An arginine with a long nonpolar stalk and a charged tip offered two kinds of chemistry at one point on the target, a helicase HerA barrel domain-containing protein from Eubacteriales. It belonged to a largely helical site near the C-terminus, against which variants of a 63-residue minibinder were compared. All structures and effects on binding were computed, and none was measured.

Target sequence: MMAIGEVIESTTAEFTAEARRYDQVPAYGSFVKVRDGNILIYGIVSGAYTGSMDGVSKAKAFFKSLEELKMEQPQIFELLRTEFSCVVVGYEEAGRYHPYYPPSHPGLHLPVEEADDLEVLTISQYLNYLDKTLNDPSGNGEELTAAVIRTTARLQTDPRAYVIKVGRELLRIMNYDTQRLKSVFERVDIV

Starting binder sequence: SRENMTKKEIVDEFFANLDRLGEDPEAFKADYEAKKAEYTEADKEEYRVVLFVLEKLDKRYDR

Computed backbone of the complex, before any changes:
Amino acid sequence: MMAIGEVIESTTAEFTAEARRYDQVPAYGSFVKVRDGNILIYGIVSGAYTGSMDGVSKAKAFFKSLEELKMEQPQIFELLRTEFSCVVVGYEEAGRYHPYYPPSHPGLHLPVEEADDLEVLTISQYLNYLDKTLNDPSGNGEELTAAVIRTTARLQTDPRAYVIKVGRELLRIMNYDTQRLKSVFERVDIV
Amino acid sequence: SRENMTKKEIVDEFFANLDRLGEDPEAFKADYEAKKAEYTEADKEEYRVVLFVLEKLDKRYDR
Repeated sequence: MMAIGEVIESTTAEFTAEARRYDQVPAYGSFVKVRDGNILIYGIVSGAYTGSMDGVSKAKAFFKSLEELKMEQPQIFELLRTEFSCVVVGYEEAGRYHPYYPPSHPGLHLPVEEADDLEVLTISQYLNYLDKTLNDPSGNGEELTAAVIRTTARLQTDPRAYVIKVGRELLRIMNYDTQRLKSVFERVDIV
Repeated sequence: SRENMTKKEIVDEFFANLDRLGEDPEAFKADYEAKKAEYTEADKEEYRVVLFVLEKLDKRYDR
């Protein structure tokens, strides 16, 4: 409904957005969407960074409680910005979901919104996202993959069947490296 | 023979067993115990991985 960010950098495979509020960032492993003309591009949040607005300066420590700081110096929070990165997993065009890259990358300055549960259910029926999350270039695809499994599994009508299907697909992607599979599932210990 | 099975073959067999048993964790464990004497150490290792995945679901998802 309301935009949670705005695209500031984009490729076919990934995009980065600036969060509307530095402290309201979509969850790691959650799904977001960007409407670009006739297509609706979907991504998975793969990381975030919060720092100063110039991107170079670091915040200074004040050694006060967060409550004290918000009461006494609220302006310092206006100096913060958050970027979040997303991996592209598919797109919708003319009411049909396509589990592969869109014909164009997301346009800059387009609003980013959270995907709803029905959109996530649709996307999660296609297991292509597992290859993308597992091979995320940020360096810990096992963490991201586990986070996405936690996000998607609880929405399924039969979560056990879904997790079994996910495990089988991950094994194929991993060339049956069962130690690596165990590593992912060590992080999938919730509803 | 079982001694010549690849990791892929072993894992695929356990998933096929799970499918046959209706994805029921208790039935899957019982089937394994009934056949345990015939399993190699490689079989047992892969069984533990498949079971680990299966047991990650909270009982709340099932009910």

In the starting model this arginine, target R160, formed a salt bridge with binder D62 and lay against P25, L54 and L57. The binder's first helix set F15 on target I164, R168 and L171, while its third set F52 and V53 on target F185. Each round altered the incumbent, the best design up to that point. All substitutions were in the binder, and residues numbered above 63 belong to the target.

## Round 1: positions 53 and 61

With V53→R and Y61→W, the modelled interface deteriorated. V53 had rested on target L181 and F185, and Y61, in the binder's tail, on A153 and R154. The variant could not be placed reliably. A charge on the nonpolar patch may have been costly, but its effect was inseparable from that of the larger ring.

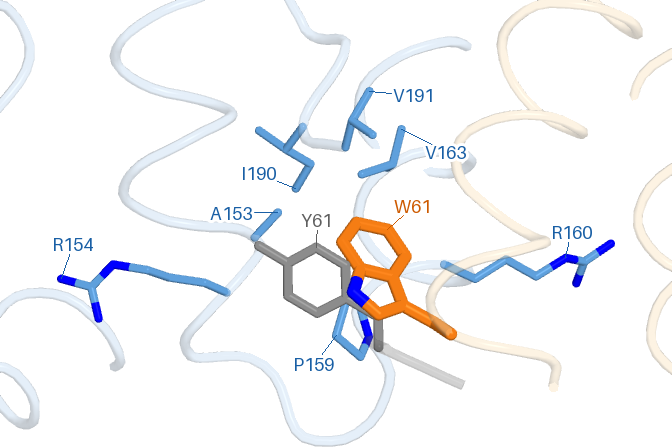
Y61→W near target A153, R154 and P159, with the old side chain in gray, the new in orange and target residues in blue. Here and below, any dashes link polar atoms that lie close in one sampled model; the text goes by what most predictions agree on, which may be fewer bonds.

## Round 2: positions 12 and 57

D12→F with L57→E was predicted to be damaging. D12, in the first helix, had hydrogen-bonded to target Y176, and L57 had covered P159, R160 and V163. No dependable arrangement emerged, although removing a hydrogen-bond acceptor and charging a nonpolar contact were both plausible liabilities.

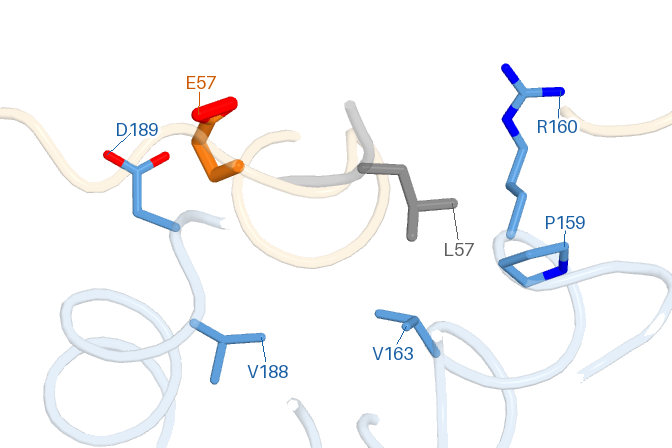
L57→E, superimposed on the incumbent's pose, beside target P159, R160 and V163.

## Round 3: position 18

L18→Y was predicted to be tolerated, with no clear gain, and was not retained. The tyrosine preserved leucine's contact with target I164 and added a hydrogen bond to R160. Binder F15 lost its own contact with I164, however, so gains and losses may have cancelled.

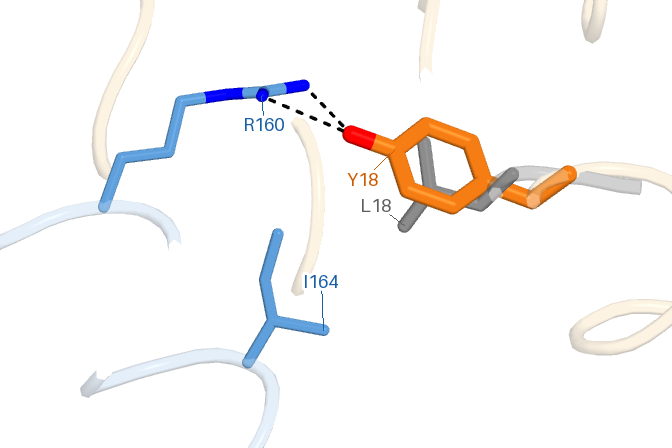
L18→Y with target R160 and I164.

## Round 4: positions 12 and 61

The modelled interaction got weaker with D12→I and Y61→W. Isoleucine's side chain could not reproduce the hydrogen bond to target Y176, and tryptophan enlarged the ring that had met A153 and R154. The binder's placement was too uncertain to show which mattered.

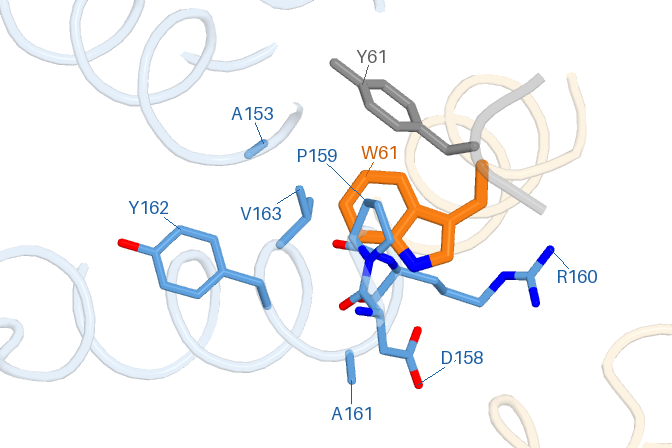
Y61→W, overlaid on the incumbent's pose, near target A153, P159 and R160.

## Round 5: position 7

K7→L alone was predicted to be damaging. This first-helix lysine had only grazed target Y176 and T178, and the variant gave no trustworthy pose. Such marginal contacts did not explain the result.

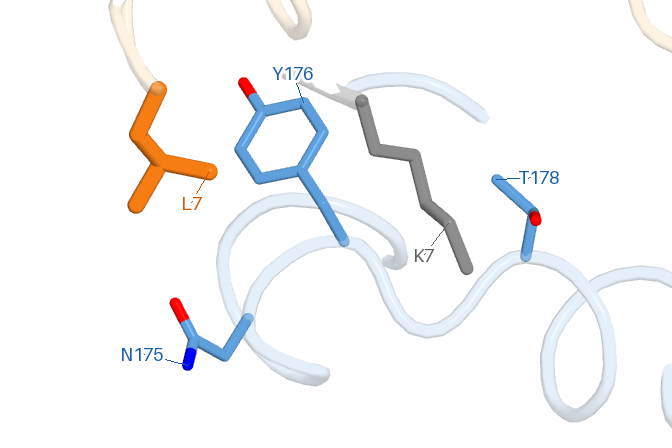
K7→L, superimposed on the incumbent's pose, near target N175, Y176 and T178.

## Round 6: position 56

K56→Y left the modelled interface about as good as before, and the incumbent stood. At the end of the third helix, lysine had touched target F185 and hydrogen-bonded to its backbone. Tyrosine bonded to the backbones of F185, V188 and D189, but binder F15 and L18 both left I164, perhaps offsetting the new bonds.

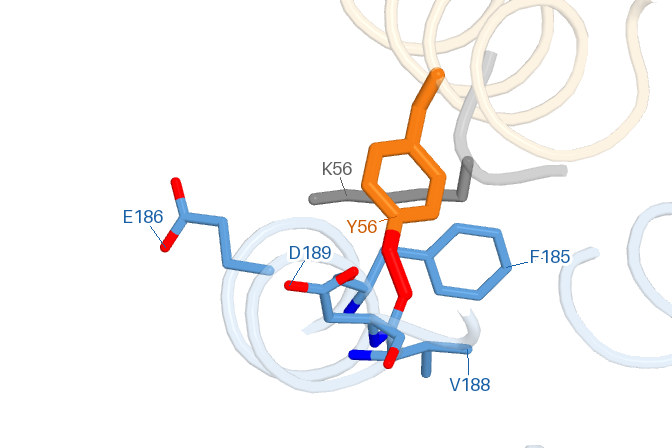
K56→Y beside target F185, V188 and D189.

## Round 7: positions 12 and 15

Under D12→F and F15→L, the modelled interface deteriorated. The pair removed the acceptor for target Y176 and the aromatic ring spanning I164, R168 and L171. Leucine may have covered that patch less well, though the new contacts could not be assigned with confidence.

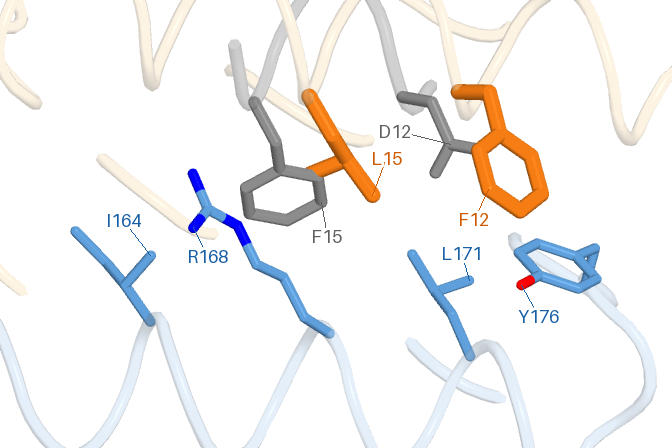
F15→L and D12→F with target I164, R168, L171 and Y176.

## Round 8: positions 15 and 62

F15→N and D62→A together weakened the modelled interaction. A small polar amide replaced the ring on target I164, R168 and L171, and alanine could not maintain the salt bridge to R160. Either loss could have contributed, and the variant's position remained unresolved.

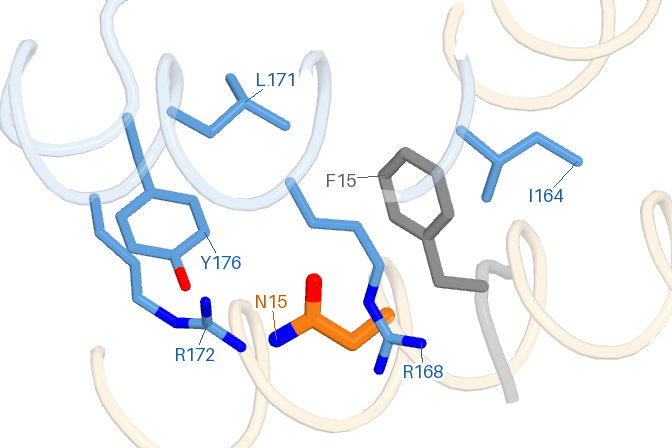
F15→N, overlaid on the incumbent's pose, facing target I164, R168 and L171.

## Round 9: position 16

With A16→D the modelled interface improved, and the variant became the incumbent. Alanine had made no consistent target contact, whereas aspartate formed a salt bridge with R168. The benefit probably came from giving an unused first-helix position a charge complementary to its neighbour across the interface. Binder D12 also gained packing against Y176, and V49 against K182.

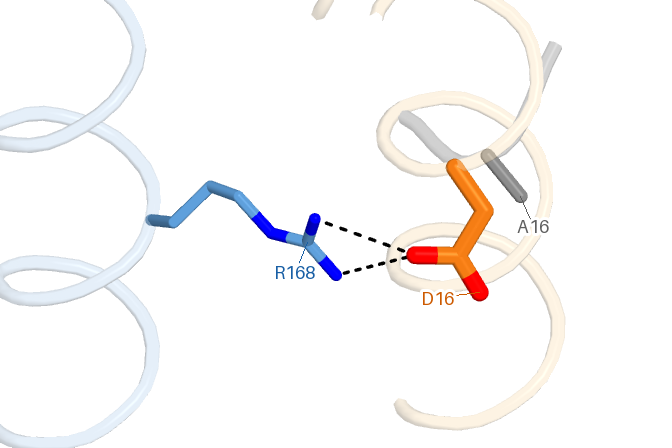
A16→D opposite target R168.

## Round 10: positions 46 and 57

E46→M with L57→V was predicted to be highly advantageous, and both were carried forward. In the third helix, methionine exchanged glutamate's hydrogen bond to target T178 for light contact with L171 and T178. L57 had touched only V163 in the incumbent, while the shorter, branched valine met R160 as well.

Elsewhere, binder E23 gained a salt bridge to R160 and V11 reached L171, although D12 released Y176. The binder may have seated better overall, but neither substitution could be credited separately.

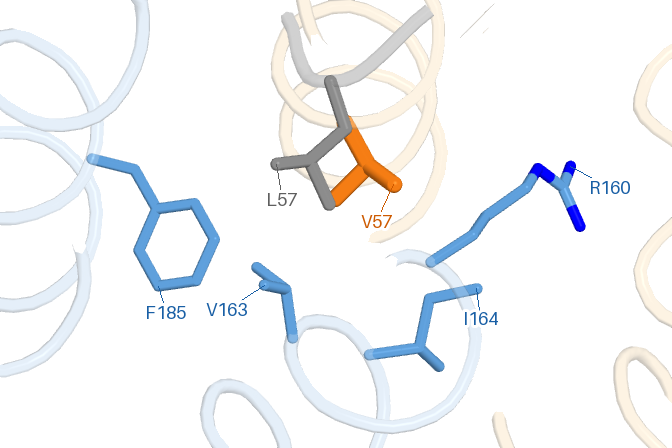
L57→V among target R160, V163, I164 and F185.

## Round 11: position 12

D12→P made the modelled interaction much weaker. D12 had by now formed a salt bridge with target R168, and the variant had no reliable docking geometry. Proline removes that charge and lacks the backbone amide hydrogen used in helices, so it may also have distorted the first helix.

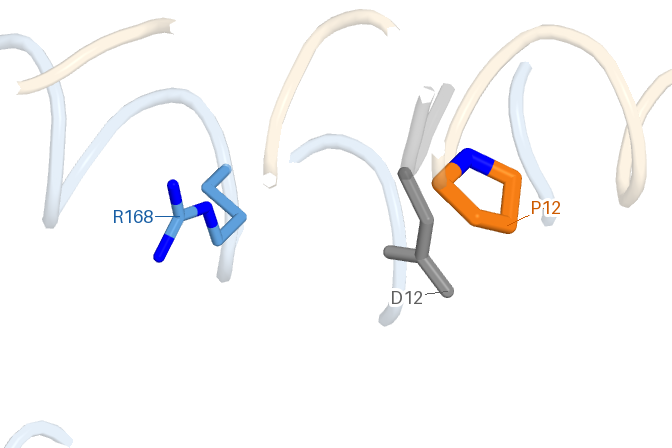
D12→P near target R168.

## Round 12: positions 53 and 61

The modelled interface deteriorated sharply with V53→Y and Y61→W. Where valine had touched target F185, tyrosine also reached V163, I164, G167 and L181. Tryptophan kept A153 and P159 and traded V163 for I190, while binder K56 lost its salt bridge to D189. The larger rings may have displaced the binder despite the wider contact at position 53.

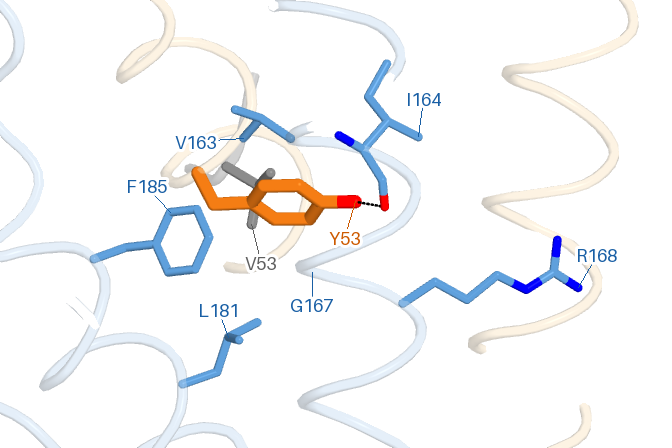
V53→Y among target V163, I164, G167, L181 and F185.

## Round 13: positions 11 and 56

V11→L with K56→D was predicted to be damaging. Leucine met target L171 and Y176 as valine had. Aspartate stayed against F185 but forfeited lysine's salt bridge to D189. Placing an acid near another acid was a plausible cause, although the pairing left this unproven.

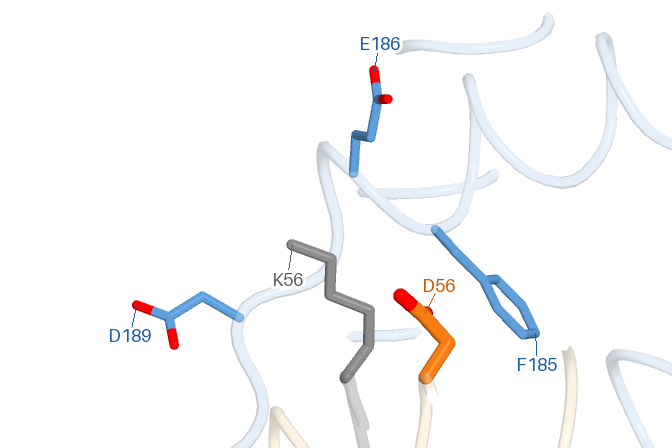
K56→D beside target F185, E186 and D189.

## Round 14: positions 49 and 58

After V49→R and D58→E, the modelled interaction was far weaker. Arginine extended valine's contact with target T178 to Q179 and K182 and added hydrogen bonds. Glutamate, despite conserving the charge, lost the salt bridge to R160. Binder V11, D12 and F15 also shed contacts, suggesting that local gains came at the first helix's expense.

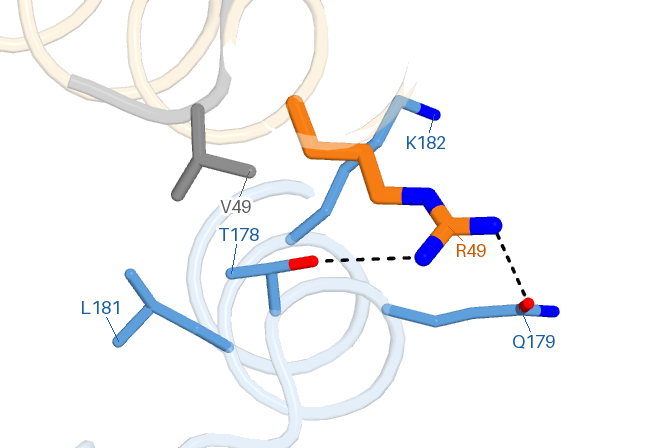
V49→R with target T178, Q179 and K182.

## Round 15: positions 11 and 23

V11→G and E23→G strengthened the modelled interaction, and both entered the incumbent. V11 had lain against target L171 and Y176, and E23, in a loop, had paired with R160 and touched A161 and I164. The glycines made only glancing contact, which did not itself explain the gain.

Meanwhile, binder F15 reached G167, L18 returned to I164 and D12 recovered its hydrogen bond to Y176. Removing the side chains may have let the first helix settle more closely.

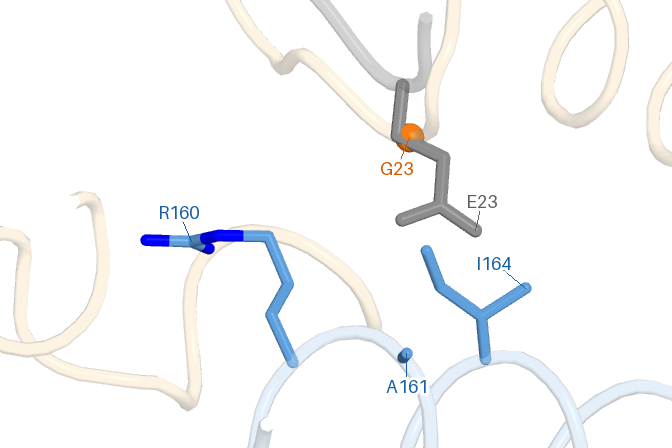
E23→G near target R160, A161 and I164.

## Round 16: positions 15 and 57

F15→I with V57→W was predicted to be severely damaging. Isoleucine kept target R168 and L171 but lost I164 and G167. Valine had fitted among P159, R160, V163 and I190, whereas tryptophan touched only R160. Backbone hydrogen bonds from binder K56 and D58 to I190 also disappeared, consistent with a ring too large for that space.

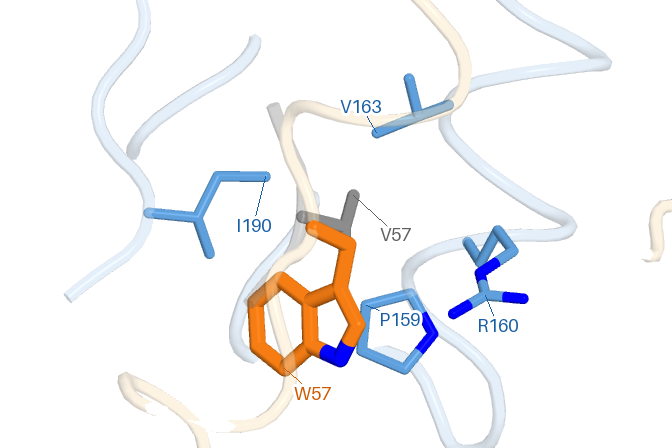
V57→W with target P159, R160, V163 and I190.

## Round 17: positions 15 and 52

With F15→L and F52→I, the modelled interface deteriorated greatly. Of the target residues beneath F15, leucine retained only R168. At position 52, isoleucine kept K182 but lost F185 and E186. The aliphatic side chains apparently covered less than the flat rings, though their separate costs were unknown.

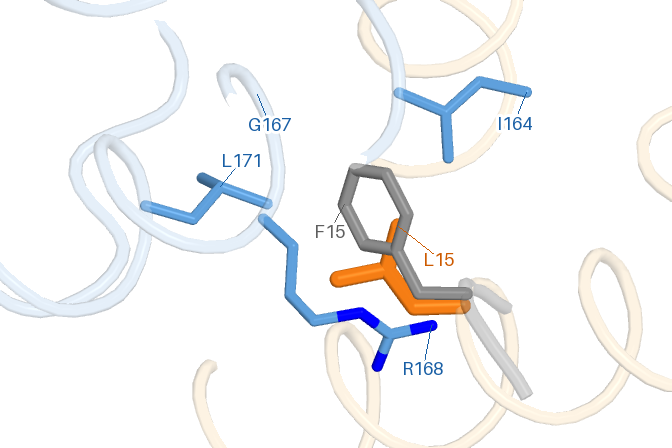
F15→L facing target I164, G167, R168 and L171.

## Round 18: positions 15 and 23

The modelled interaction got weaker with F15→Y and G23→L. Tyrosine held target R168 and L171 but lost I164 and G167. Leucine packed against A161 and I164, where glycine had made little contact, while binder L18 left I164 and P25 left R160. The added hydroxyl, the bulkier loop or both may have disturbed the fit.

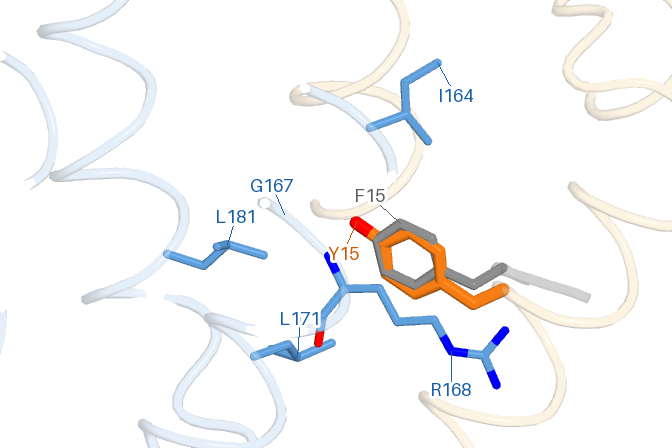
F15→Y among target I164, G167, R168 and L171.

## What the predictions favored

The best design was that of round 15, whose confidently modelled interface was greatly improved over the start. It carried V11→G, A16→D, E23→G, E46→M and L57→V.

Final binder sequence: SRENMTKKEIGDEFFDNLDRLGGDPEAFKADYEAKKAEYTEADKEMYRVVLFVLEKVDKRYDR

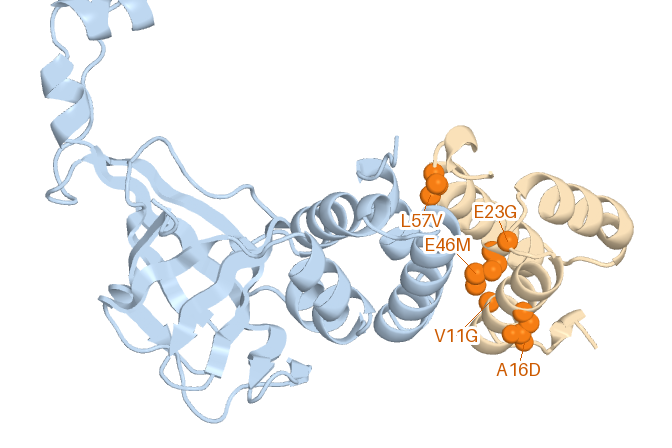
The final complex, with the target in pale blue, the binder in pale orange and side chains differing from the start as orange spheres.

The predictions favored a nonpolar core with complementary charges around it. In the binder, this meant phenylalanine at 15 over target I164, G167, R168 and L171, phenylalanine at 52 and valine at 53 against F185, and a compact valine at 57 beside R160 and V163. Aspartates at 12 and 16 paired with target R168, D62 with R160 and K56 with D189. M46 met L171 and T178, Y61 lay along the target's C-terminus, and glycine was jointly preferred at 11 and 23. Of the retained substitutions, only A16→D was tested alone.

The models disfavored proline at 12 and leucine at 7. They also disfavored variants that replaced F15, enlarged 53, 57 or 61, put a charge at 49, 53 or 57, or reversed the charge at 56, although all of this evidence came from paired substitutions. Extra contacts at one position were a poor guide to predicted binding when established contacts elsewhere were lost.